# Nanobody design at the C-terminal phenylalanine of an SCP2 domain

The target chain ends in a phenylalanine, and both CDR2 and CDR3 of the starting nanobody rest against it. The target is an SCP2 sterol-binding domain-containing protein from Actinomycetota, and the binder is a 118-residue VHH. All complexes described here are models, and all binding outcomes are predictions drawn from them.

Target sequence: MAESVQEFFKELPGRADQSKTAGMNNSYLFDIEGAGQWLVAVEDGTVNVSEGGGDADTTITTSEETMMAVVRGEQNPTTAYMTGKLKIKGDMGAAMKLQKLF

Starting nanobody: QVQLVESGGGLVQPGGSLRLSCAASGFTFSDYNMNWYRQVPGQGLEWVTSILVLGFIFYADSVKGRFTVSRDNPKSTVSLQMNSLKPEDTGVYYCMAREGFLFGKEHWGQGTQVTVSS

Predicted complex (target, then binder):
Amino acid sequence: MAESVQEFFKELPGRADQSKTAGMNNSYLFDIEGAGQWLVAVEDGTVNVSEGGGDADTTITTSEETMMAVVRGEQNPTTAYMTGKLKIKGDMGAAMKLQKLF
Amino acid sequence: QVQLVESGGGLVQPGGSLRLSCAASGFTFSDYNMNWYRQVPGQGLEWVTSILVLGFIFYADSVKGRFTVSRDNPKSTVSLQMNSLKPEDTGVYYCMAREGFLFGKEHWGQGTQVTVSS
């Protein structure tokens, strides 16, 4: 049902599975060019999402098109990163844990 | 030993239905996002649908309303119900499992042929 990044980030906290995110203590800034910024904080299994920027362990910068293609499984996220369609700054170990949220 | 085995393909008339199944073994199935792709003759590999670990489900525009994906984690299977099939749905359908956002593992099945022809 999520067809936009806004819908995806809105639904994400309610879909988070605490058994999958237990032990995660990470924060992510999603800077979606042309759409906005979302701060995702995972604190020991609890996922909180707020609209707007802020400090985070890892910053993900990409377009809305690339973000939705990656989220829905159409675009391989490693390929998107390697080709520059998705940029990652900060804690790369935290970035690798992102699949626990998607 | 990782395996993904697709089944359920065949020949069907336009407007017909098929149900594909993908049986997985050798990895922790519940940790993987599951995907269906198809290879259409004369075209590249085309994404069809995904069902994510957290329950998000996505469909390509060309199959929305006709295809339904589901997964059964205890049985380590993902299924694709295909209704109202069209000749353009003809192709080899692959199940794919992806773990990890970056540098994660992808596992691919061998594919099952679906032919929609009158």
């Amino acid at each position: 049902m999520a067809e936009s990044v806004q819908e995806f980030f809105k639904e994400l906290p309610g879909r988070a599975d605490q058994s999958k995110t237990a032990g995660m203590n990470n924060s992510y800034l999603f800077d979606i060019e042309g759409a906005g910024q979302w701060l995702v904080a995972v604190e020991d299994g609890t996922v909180n999402v707020s609209e707007g920027g802020g400090d985070a362990d890892t910053t993900i910068t990409t377009s809305e098109e690339t973000m939705m293609a990656v989220v829905r499984g159409e675009q391989n996220p490693t390929t998107a990163y390697m080709t520059g369609k998705l940029k990652i700054k900060g804690d790369m170990g935290a970035a690798m844990k992102l699949q626990k949220l998607f | 030993q990782v395996q993904l085995v697709e089944s359920g393909g065949g020949l069907v008339q336009p407007g017909g239905s098929l149900r594909l199944s993908c049986a997985a073994s050798g990895f922790t199935f519940s940790d993987y996002n599951m995907n269906w792709y198809r290879q259409v003759p004369g075209q590249g590999l085309e994404w069809v649908t995904s069902i994510l670990v957290l329950g998000f489900i996505f469909y390509a525009d060309s199959v929305k309303g006709r295809f339904t994906v589901s997964r059964d984690n205890p049985k380590s299977t993902v299924s694709l119900q295909m209704n109202s099939l069209k000749p353009e749905d003809t192709g080899v359908y692959y199940c794919m499992a992806r773990e990890g956002f970056l540098f994660g593992k992808e596992h691919w099945g061998q594919g099952t042929q679906v032919t929609v022809s009158s």

Numbering is sequential along each chain, with no antibody scheme applied. Target residues are marked as such, and all others belong to the binder.

The terminal phenylalanine is target F102. On one side of it, CDR2 lies along target F8, E11, L12 and R15. On the other, CDR3 meets a largely nonpolar surface that includes target P77, Y81, L86, I88 and L98. A script chooses the edits, and each design is built on and compared with the best one so far, called the reference.

## Design 1: G104E

G104, in CDR3, only grazes target T78. With G104E, predicted binding goes up, and this design becomes the reference.

The glutamate hydrogen-bonds to target N76 and to the side chain and backbone of target T78, and it lies against target P77. Nearby, F101 and L102 gain contact with target M96, though F103 leaves target Y81. The carboxylate probably helps by pairing with polar groups that glycine cannot reach.

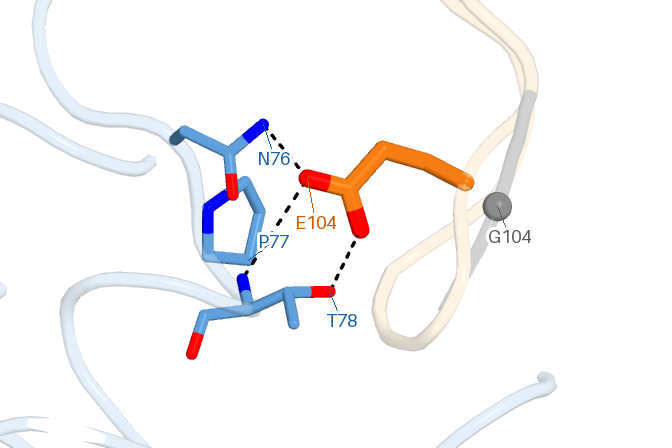
G104E beside target N76, P77 and T78, with the old side chain in gray, the new one in orange and target residues in blue. Each close-up shows one of several predicted models, with close polar atoms joined by dashes; only those that persist from model to model count as bonds in the text.

## Design 2: F56M

F56, in CDR2, sits against target F8, E11, L12, R15 and F102. Under F56M, modeled binding is much worse, and the reference stands.

Methionine keeps target F8, R15 and F102 but loses target E11 and L12, and the backbone hydrogen bond from G55 to target R15 disappears. A flexible chain seems a poor substitute for a broad, flat ring on this helical surface.

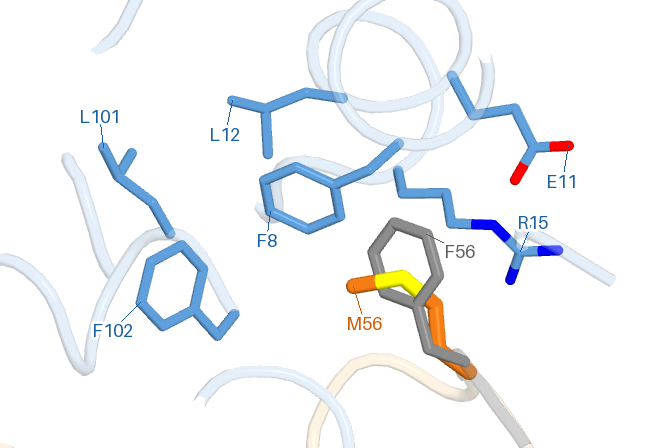
F56M with target F8, E11, L12, R15, L101 and F102.

## Design 3: G100H, F101M and E104V

All three edits fall in CDR3. G100 brushes target Q99, F101 nestles among target V70, P77, L86, M96, L98 and F102, and E104 bonds to target N76 and T78. The calculations indicate that the combination strongly disfavors complex formation, so it is dropped.

The model cannot place this binder reliably. Added bulk at 100, the missing ring at 101 and the lost carboxylate at 104 could each contribute, and their effects cannot be separated.

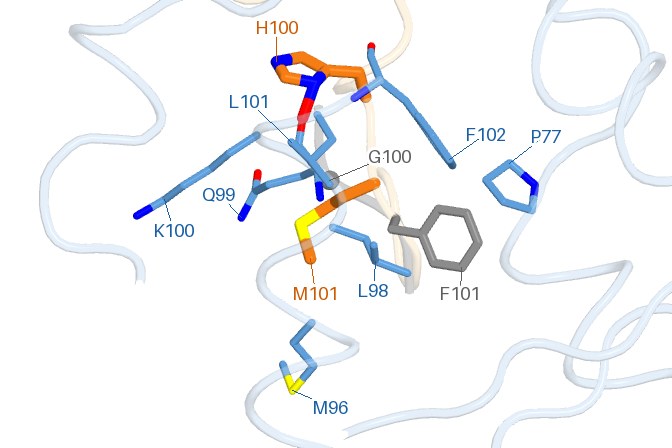
F101M and G100H near target P77, M96, L98, Q99 and F102.

## Design 4: V53I

V53, in CDR2, makes only marginal contact with target K20 and F102. V53I yields a binder predicted to grip the target about as firmly as the reference does, and it is not adopted.

Isoleucine leans on target K20 and K100, whose long side chains offer some nonpolar surface. L54 gains target A16 but loses target F102, so the small shifts may simply cancel.

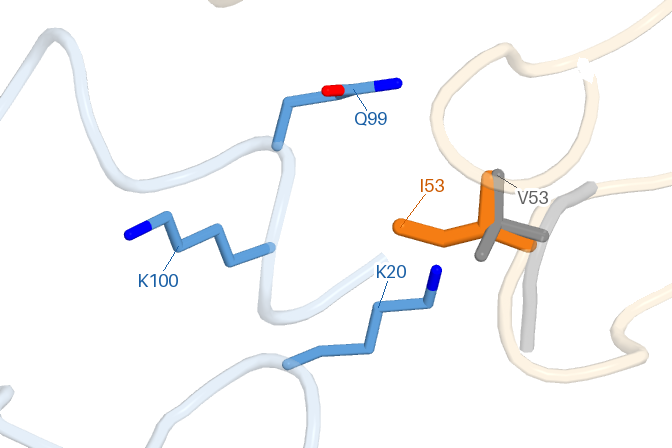
V53I with target K20, Q99 and K100.

## Design 5: L52Y

L52, in CDR2, rests on target F102. Predicted binding falls sharply with L52Y, and leucine stays.

Tyrosine hydrogen-bonds to the backbone of target V71 and G73 and touches target R72 and F102. However, S30 loses its bond to target K20, F56 leaves target E11, and F58 leaves target A2. The large ring probably makes room for itself at its neighbors' expense.

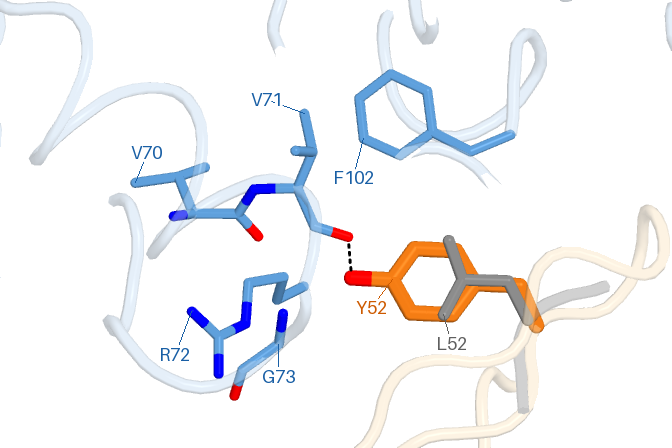
L52Y with target V70, V71, R72, G73 and F102.

## Design 6: L52N, V53I and G55Y

In CDR2, L52 lies on target F102, V53 skims target K20 and F102, and the G55 backbone bonds to target R15. Under these three edits, computed binding is better, and all are carried into the new reference.

N52 hardly reaches target F102, I53 meets target K20 and K100, and Y55 keeps the backbone bond. L54 gains target A16, F56 gains target A2, and L102 gains target M92. In exchange, L54 leaves target D17 and F102, and E104 loses its bond to target N76. V53I alone is about neutral, so the gain probably involves L52N, G55Y or an interplay among the edits.

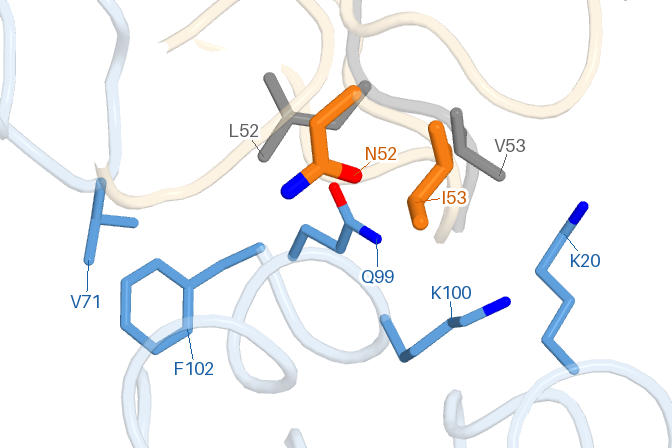
V53I and L52N with target K20, V71, Q99, K100 and F102.

## Design 7: K105E

K105, in CDR3, has no lasting contact with the target. The calculations indicate that K105E is roughly neutral toward complex formation, and the reference is unchanged.

Glutamate finds no partner either. The charge reversal probably matters little because this side chain lies outside the interface.

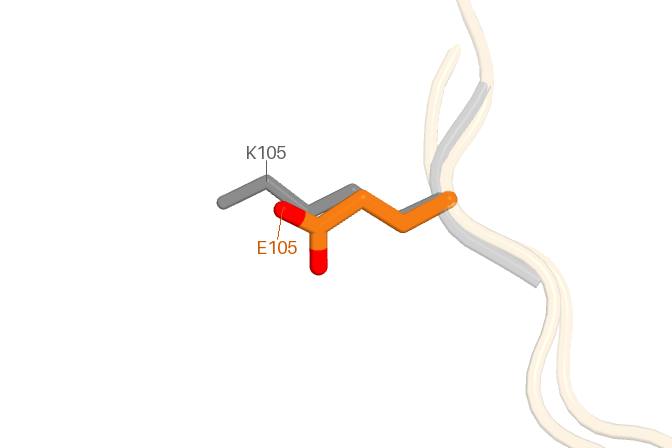
K105E, with no target residue close enough to be drawn.

## Design 8: F58L

F58, in CDR2, spans target A2, V71 and R72. F58L yields a binder predicted to grip far less firmly, and the edit is set aside.

No dependable binding mode emerges. Leucine is still hydrophobic, but it may lack the reach and flat face needed to bridge the target's N-terminus and the helix carrying target V71 and R72.

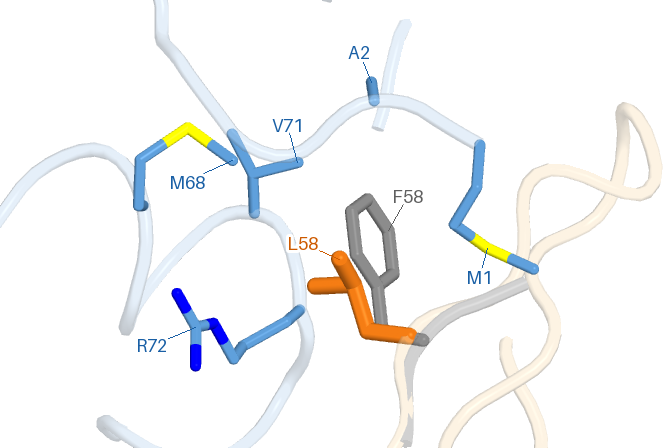
F58L laid onto the earlier design's pose, with target M1, A2, M68, V71 and R72.

## Design 9: F101S

F101, in CDR3, is surrounded by target P77, L86, M96, L98 and F102. With F101S, predicted binding drops steeply, and phenylalanine is kept.

The binder's placement becomes uncertain. A small polar side chain would leave this nonpolar pocket largely empty, losing the close fit that the ring provides.

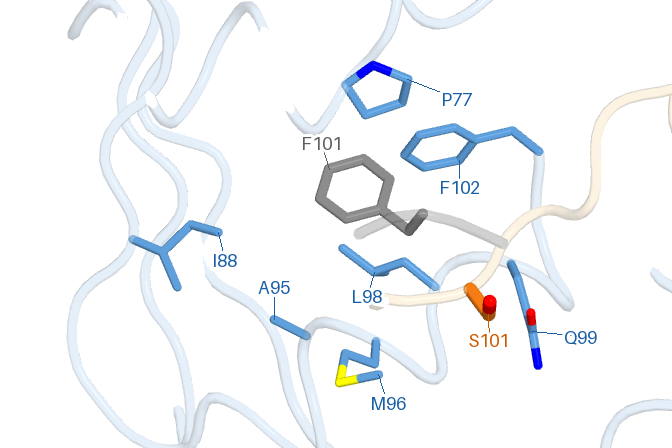
F101S laid onto the earlier design's pose, with target P77, I88, M96, L98 and F102.

## Design 10: F101L

This edit puts leucine in place of the same ring, between target P77, L86, M96, L98 and F102. Under F101L, modeled binding is much worse, and the reference stands.

Again the model settles on no trustworthy arrangement. Hydrophobicity alone appears insufficient, which suggests that the pocket also selects for size and shape.

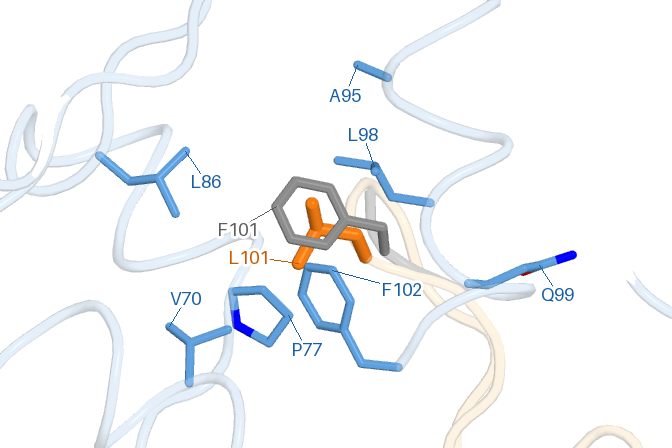
F101L with target V70, P77, L86, L98 and F102.

## Design 11: F101Y

F101Y adds a hydroxyl to the ring that contacts target P77, L86, M96, L98 and F102. The calculations indicate that it strongly disfavors complex formation, and it is not kept.

Tyrosine retains target P77 and F102 and bonds to the latter's backbone, but it trades target L86, M96 and L98 for target V70 and V71. CDR3 also loses hydrogen bonds from R98 to target G73, from G100 to target Q99, and from E104 to the backbone of target T78. The hydroxyl probably pulls the ring out of position and disturbs the loop around it.

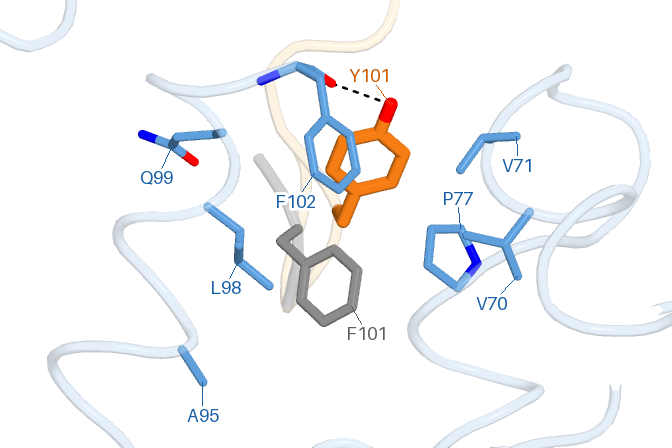
F101Y with target V70, V71, P77, L98 and F102.

## Design 12: N52H

N52, in CDR2, is only just in touch with target F102. N52H yields a binder predicted to grip less firmly than the reference, so asparagine stays.

Histidine bonds to the backbone of target V71 and presses on target V71 and F102. Y37 and E104 gain hydrogen bonds too, but L54 loses target R15 and F56 loses target A2. As with tyrosine, a ring at 52 seems to unsettle the rest of CDR2.

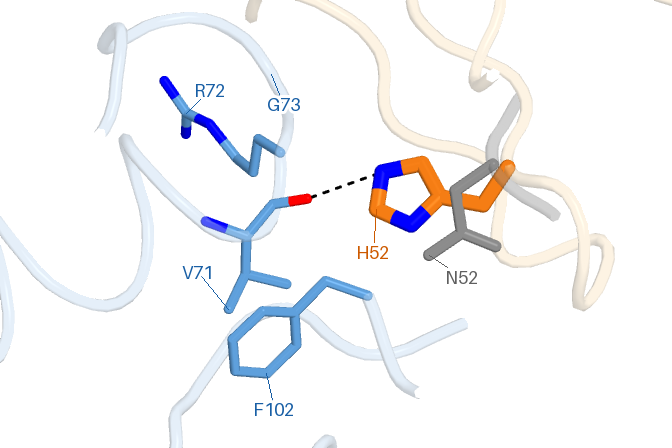
N52H with target V71, R72, G73 and F102.

## Design 13: I57E

I57, in CDR2, lies against target M1. With I57E, predicted binding rises, and this design becomes the reference.

Glutamate scarcely touches target M1, and no new interaction appears elsewhere. The contacts do not explain the gain.

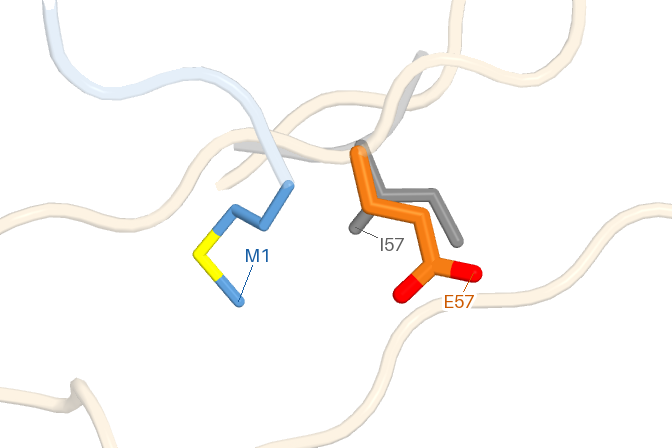
I57E beside target M1.

## Design 14: L102W

L102, in CDR3, fits against target Y81, I88, M92 and M96. Under L102W, computed binding is far worse, and leucine is retained.

Tryptophan keeps target I88 and M96, reaches target P77, A95 and L98, and forms hydrogen bonds involving target T78 and A95. It gives up target Y81 and M92, however, while W47 loses its bond to target R72, I53 leaves target K100, and F58 leaves target A2. These distant losses suggest that the bulky indole shifts the whole binder.

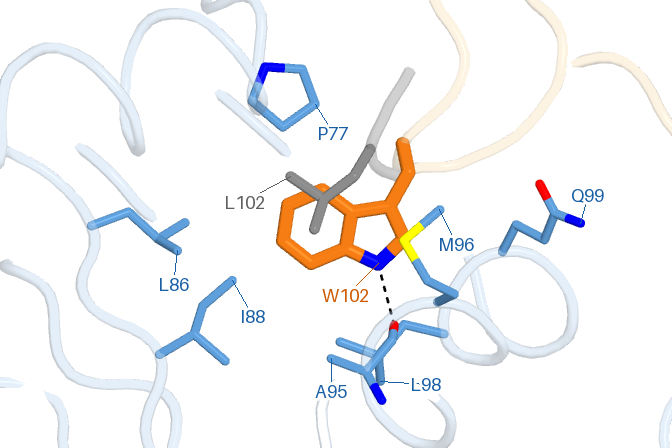
L102W with target P77, L86, I88, A95, M96 and L98.

## Design 15: N33D, E99M and E104T

N33, in CDR1, grazes target F102. In CDR3, E99 grazes target Q99, while E104 lies on target P77 and bonds to target T78. The calculations indicate that the three edits together strongly disfavor complex formation, and none is carried forward.

The model gives no reliable placement. Threonine may be too short to reproduce the glutamate's bonds, and D33 might repel the target's terminal carboxylate, but no single edit can be blamed.

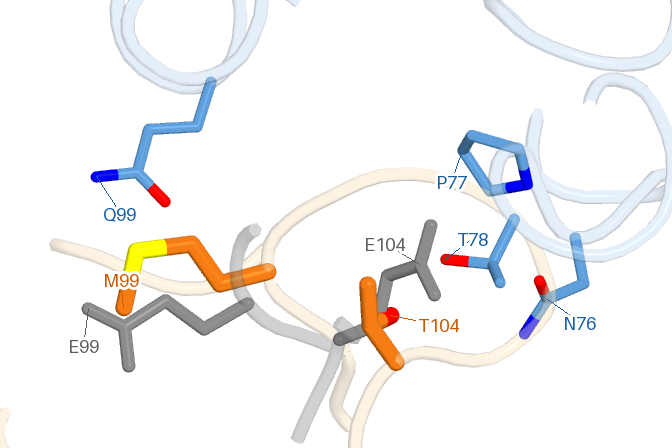
E104T and E99M laid onto the earlier design's pose, with target N76, P77, T78 and Q99.

## Design 16: F101Y with E57 present

F101Y returns on the reference that carries I57E, where F101 touches target P77, L86, M96, L98, Q99 and F102. It yields a binder predicted to grip much less firmly, and the reference stands.

This time no credible binding mode is found. The repeated result supports the inference that the pocket has no suitable place for a hydroxyl.

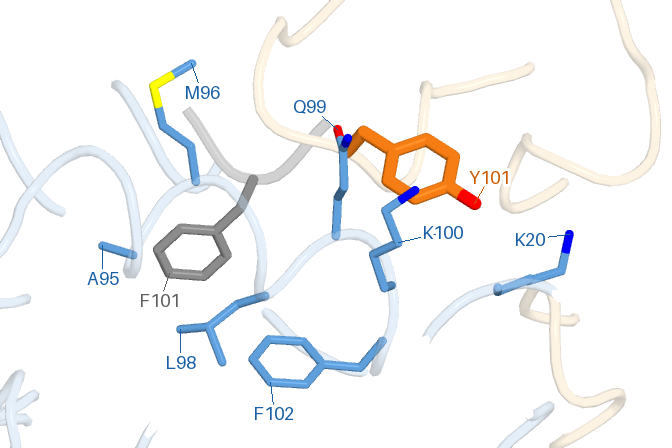
F101Y laid onto the earlier design's pose, with target A95, M96, L98, Q99 and F102.

## Design 17: F56I

F56, in CDR2, now covers target A2, F8, E11, L12 and R15. With F56I, predicted binding falls a long way, and phenylalanine stays.

Isoleucine reaches only target R15. Y55 loses its backbone bond to that arginine, and F58 leaves target A2. Methionine at 56 costs the same backbone bond, so the ring probably both covers the helix and holds the neighboring backbone in place.

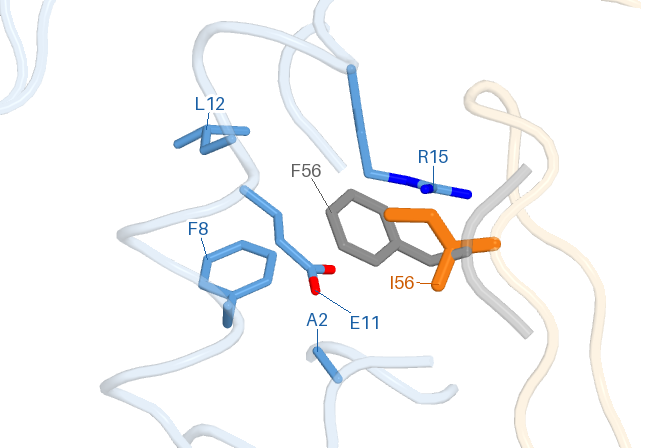
F56I with target A2, F8, E11, L12 and R15.

## The final design

Design 13 is the best overall, carrying L52N, V53I, G55Y, I57E and G104E. It is predicted to bind far better than the starting nanobody, and its interface is modeled with confidence.

Final sequence: QVQLVESGGGLVQPGGSLRLSCAASGFTFSDYNMNWYRQVPGQGLEWVTSINILYFEFYADSVKGRFTVSRDNPKSTVSLQMNSLKPEDTGVYYCMAREGFLFEKEHWGQGTQVTVSS

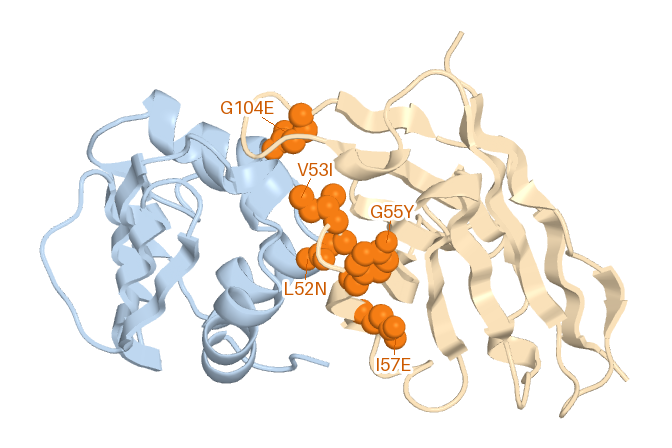
The whole final complex, with the target in pale blue, the binder in pale orange and side chains that differ from the start as orange spheres.

## What this target wants from a binder

The predictions favor phenylalanine at three binder positions. F101 fills the pocket formed by target P77, L86, M96, L98 and F102, where serine, leucine and tyrosine all fare much worse. F56 covers the helix from target F8 to R15, and F58 bridges target A2, V71 and R72. At 102, leucine is favored over tryptophan for the patch around target Y81, I88, M92 and M96.

Around this nonpolar core, the models favor glutamate at 104, where it bonds to target T78, and at 57, for reasons that remain unclear. The best design also preserves salt bridges from D31 to target K20 and from K64 to target E3. Its hydrogen bonds include those from Y55 to target R15, R98 to target G73 and G100 to target Q99.

Position 52 appears to prefer a compact side chain, although asparagine is favored only in combination with I53 and Y55. Valine and isoleucine are about equivalent at 53, as are lysine and glutamate at 105. The predictions argue against rings at 52, aliphatic replacements for the core phenylalanines, and any larger side chain that wins local contacts by displacing the rest of the interface.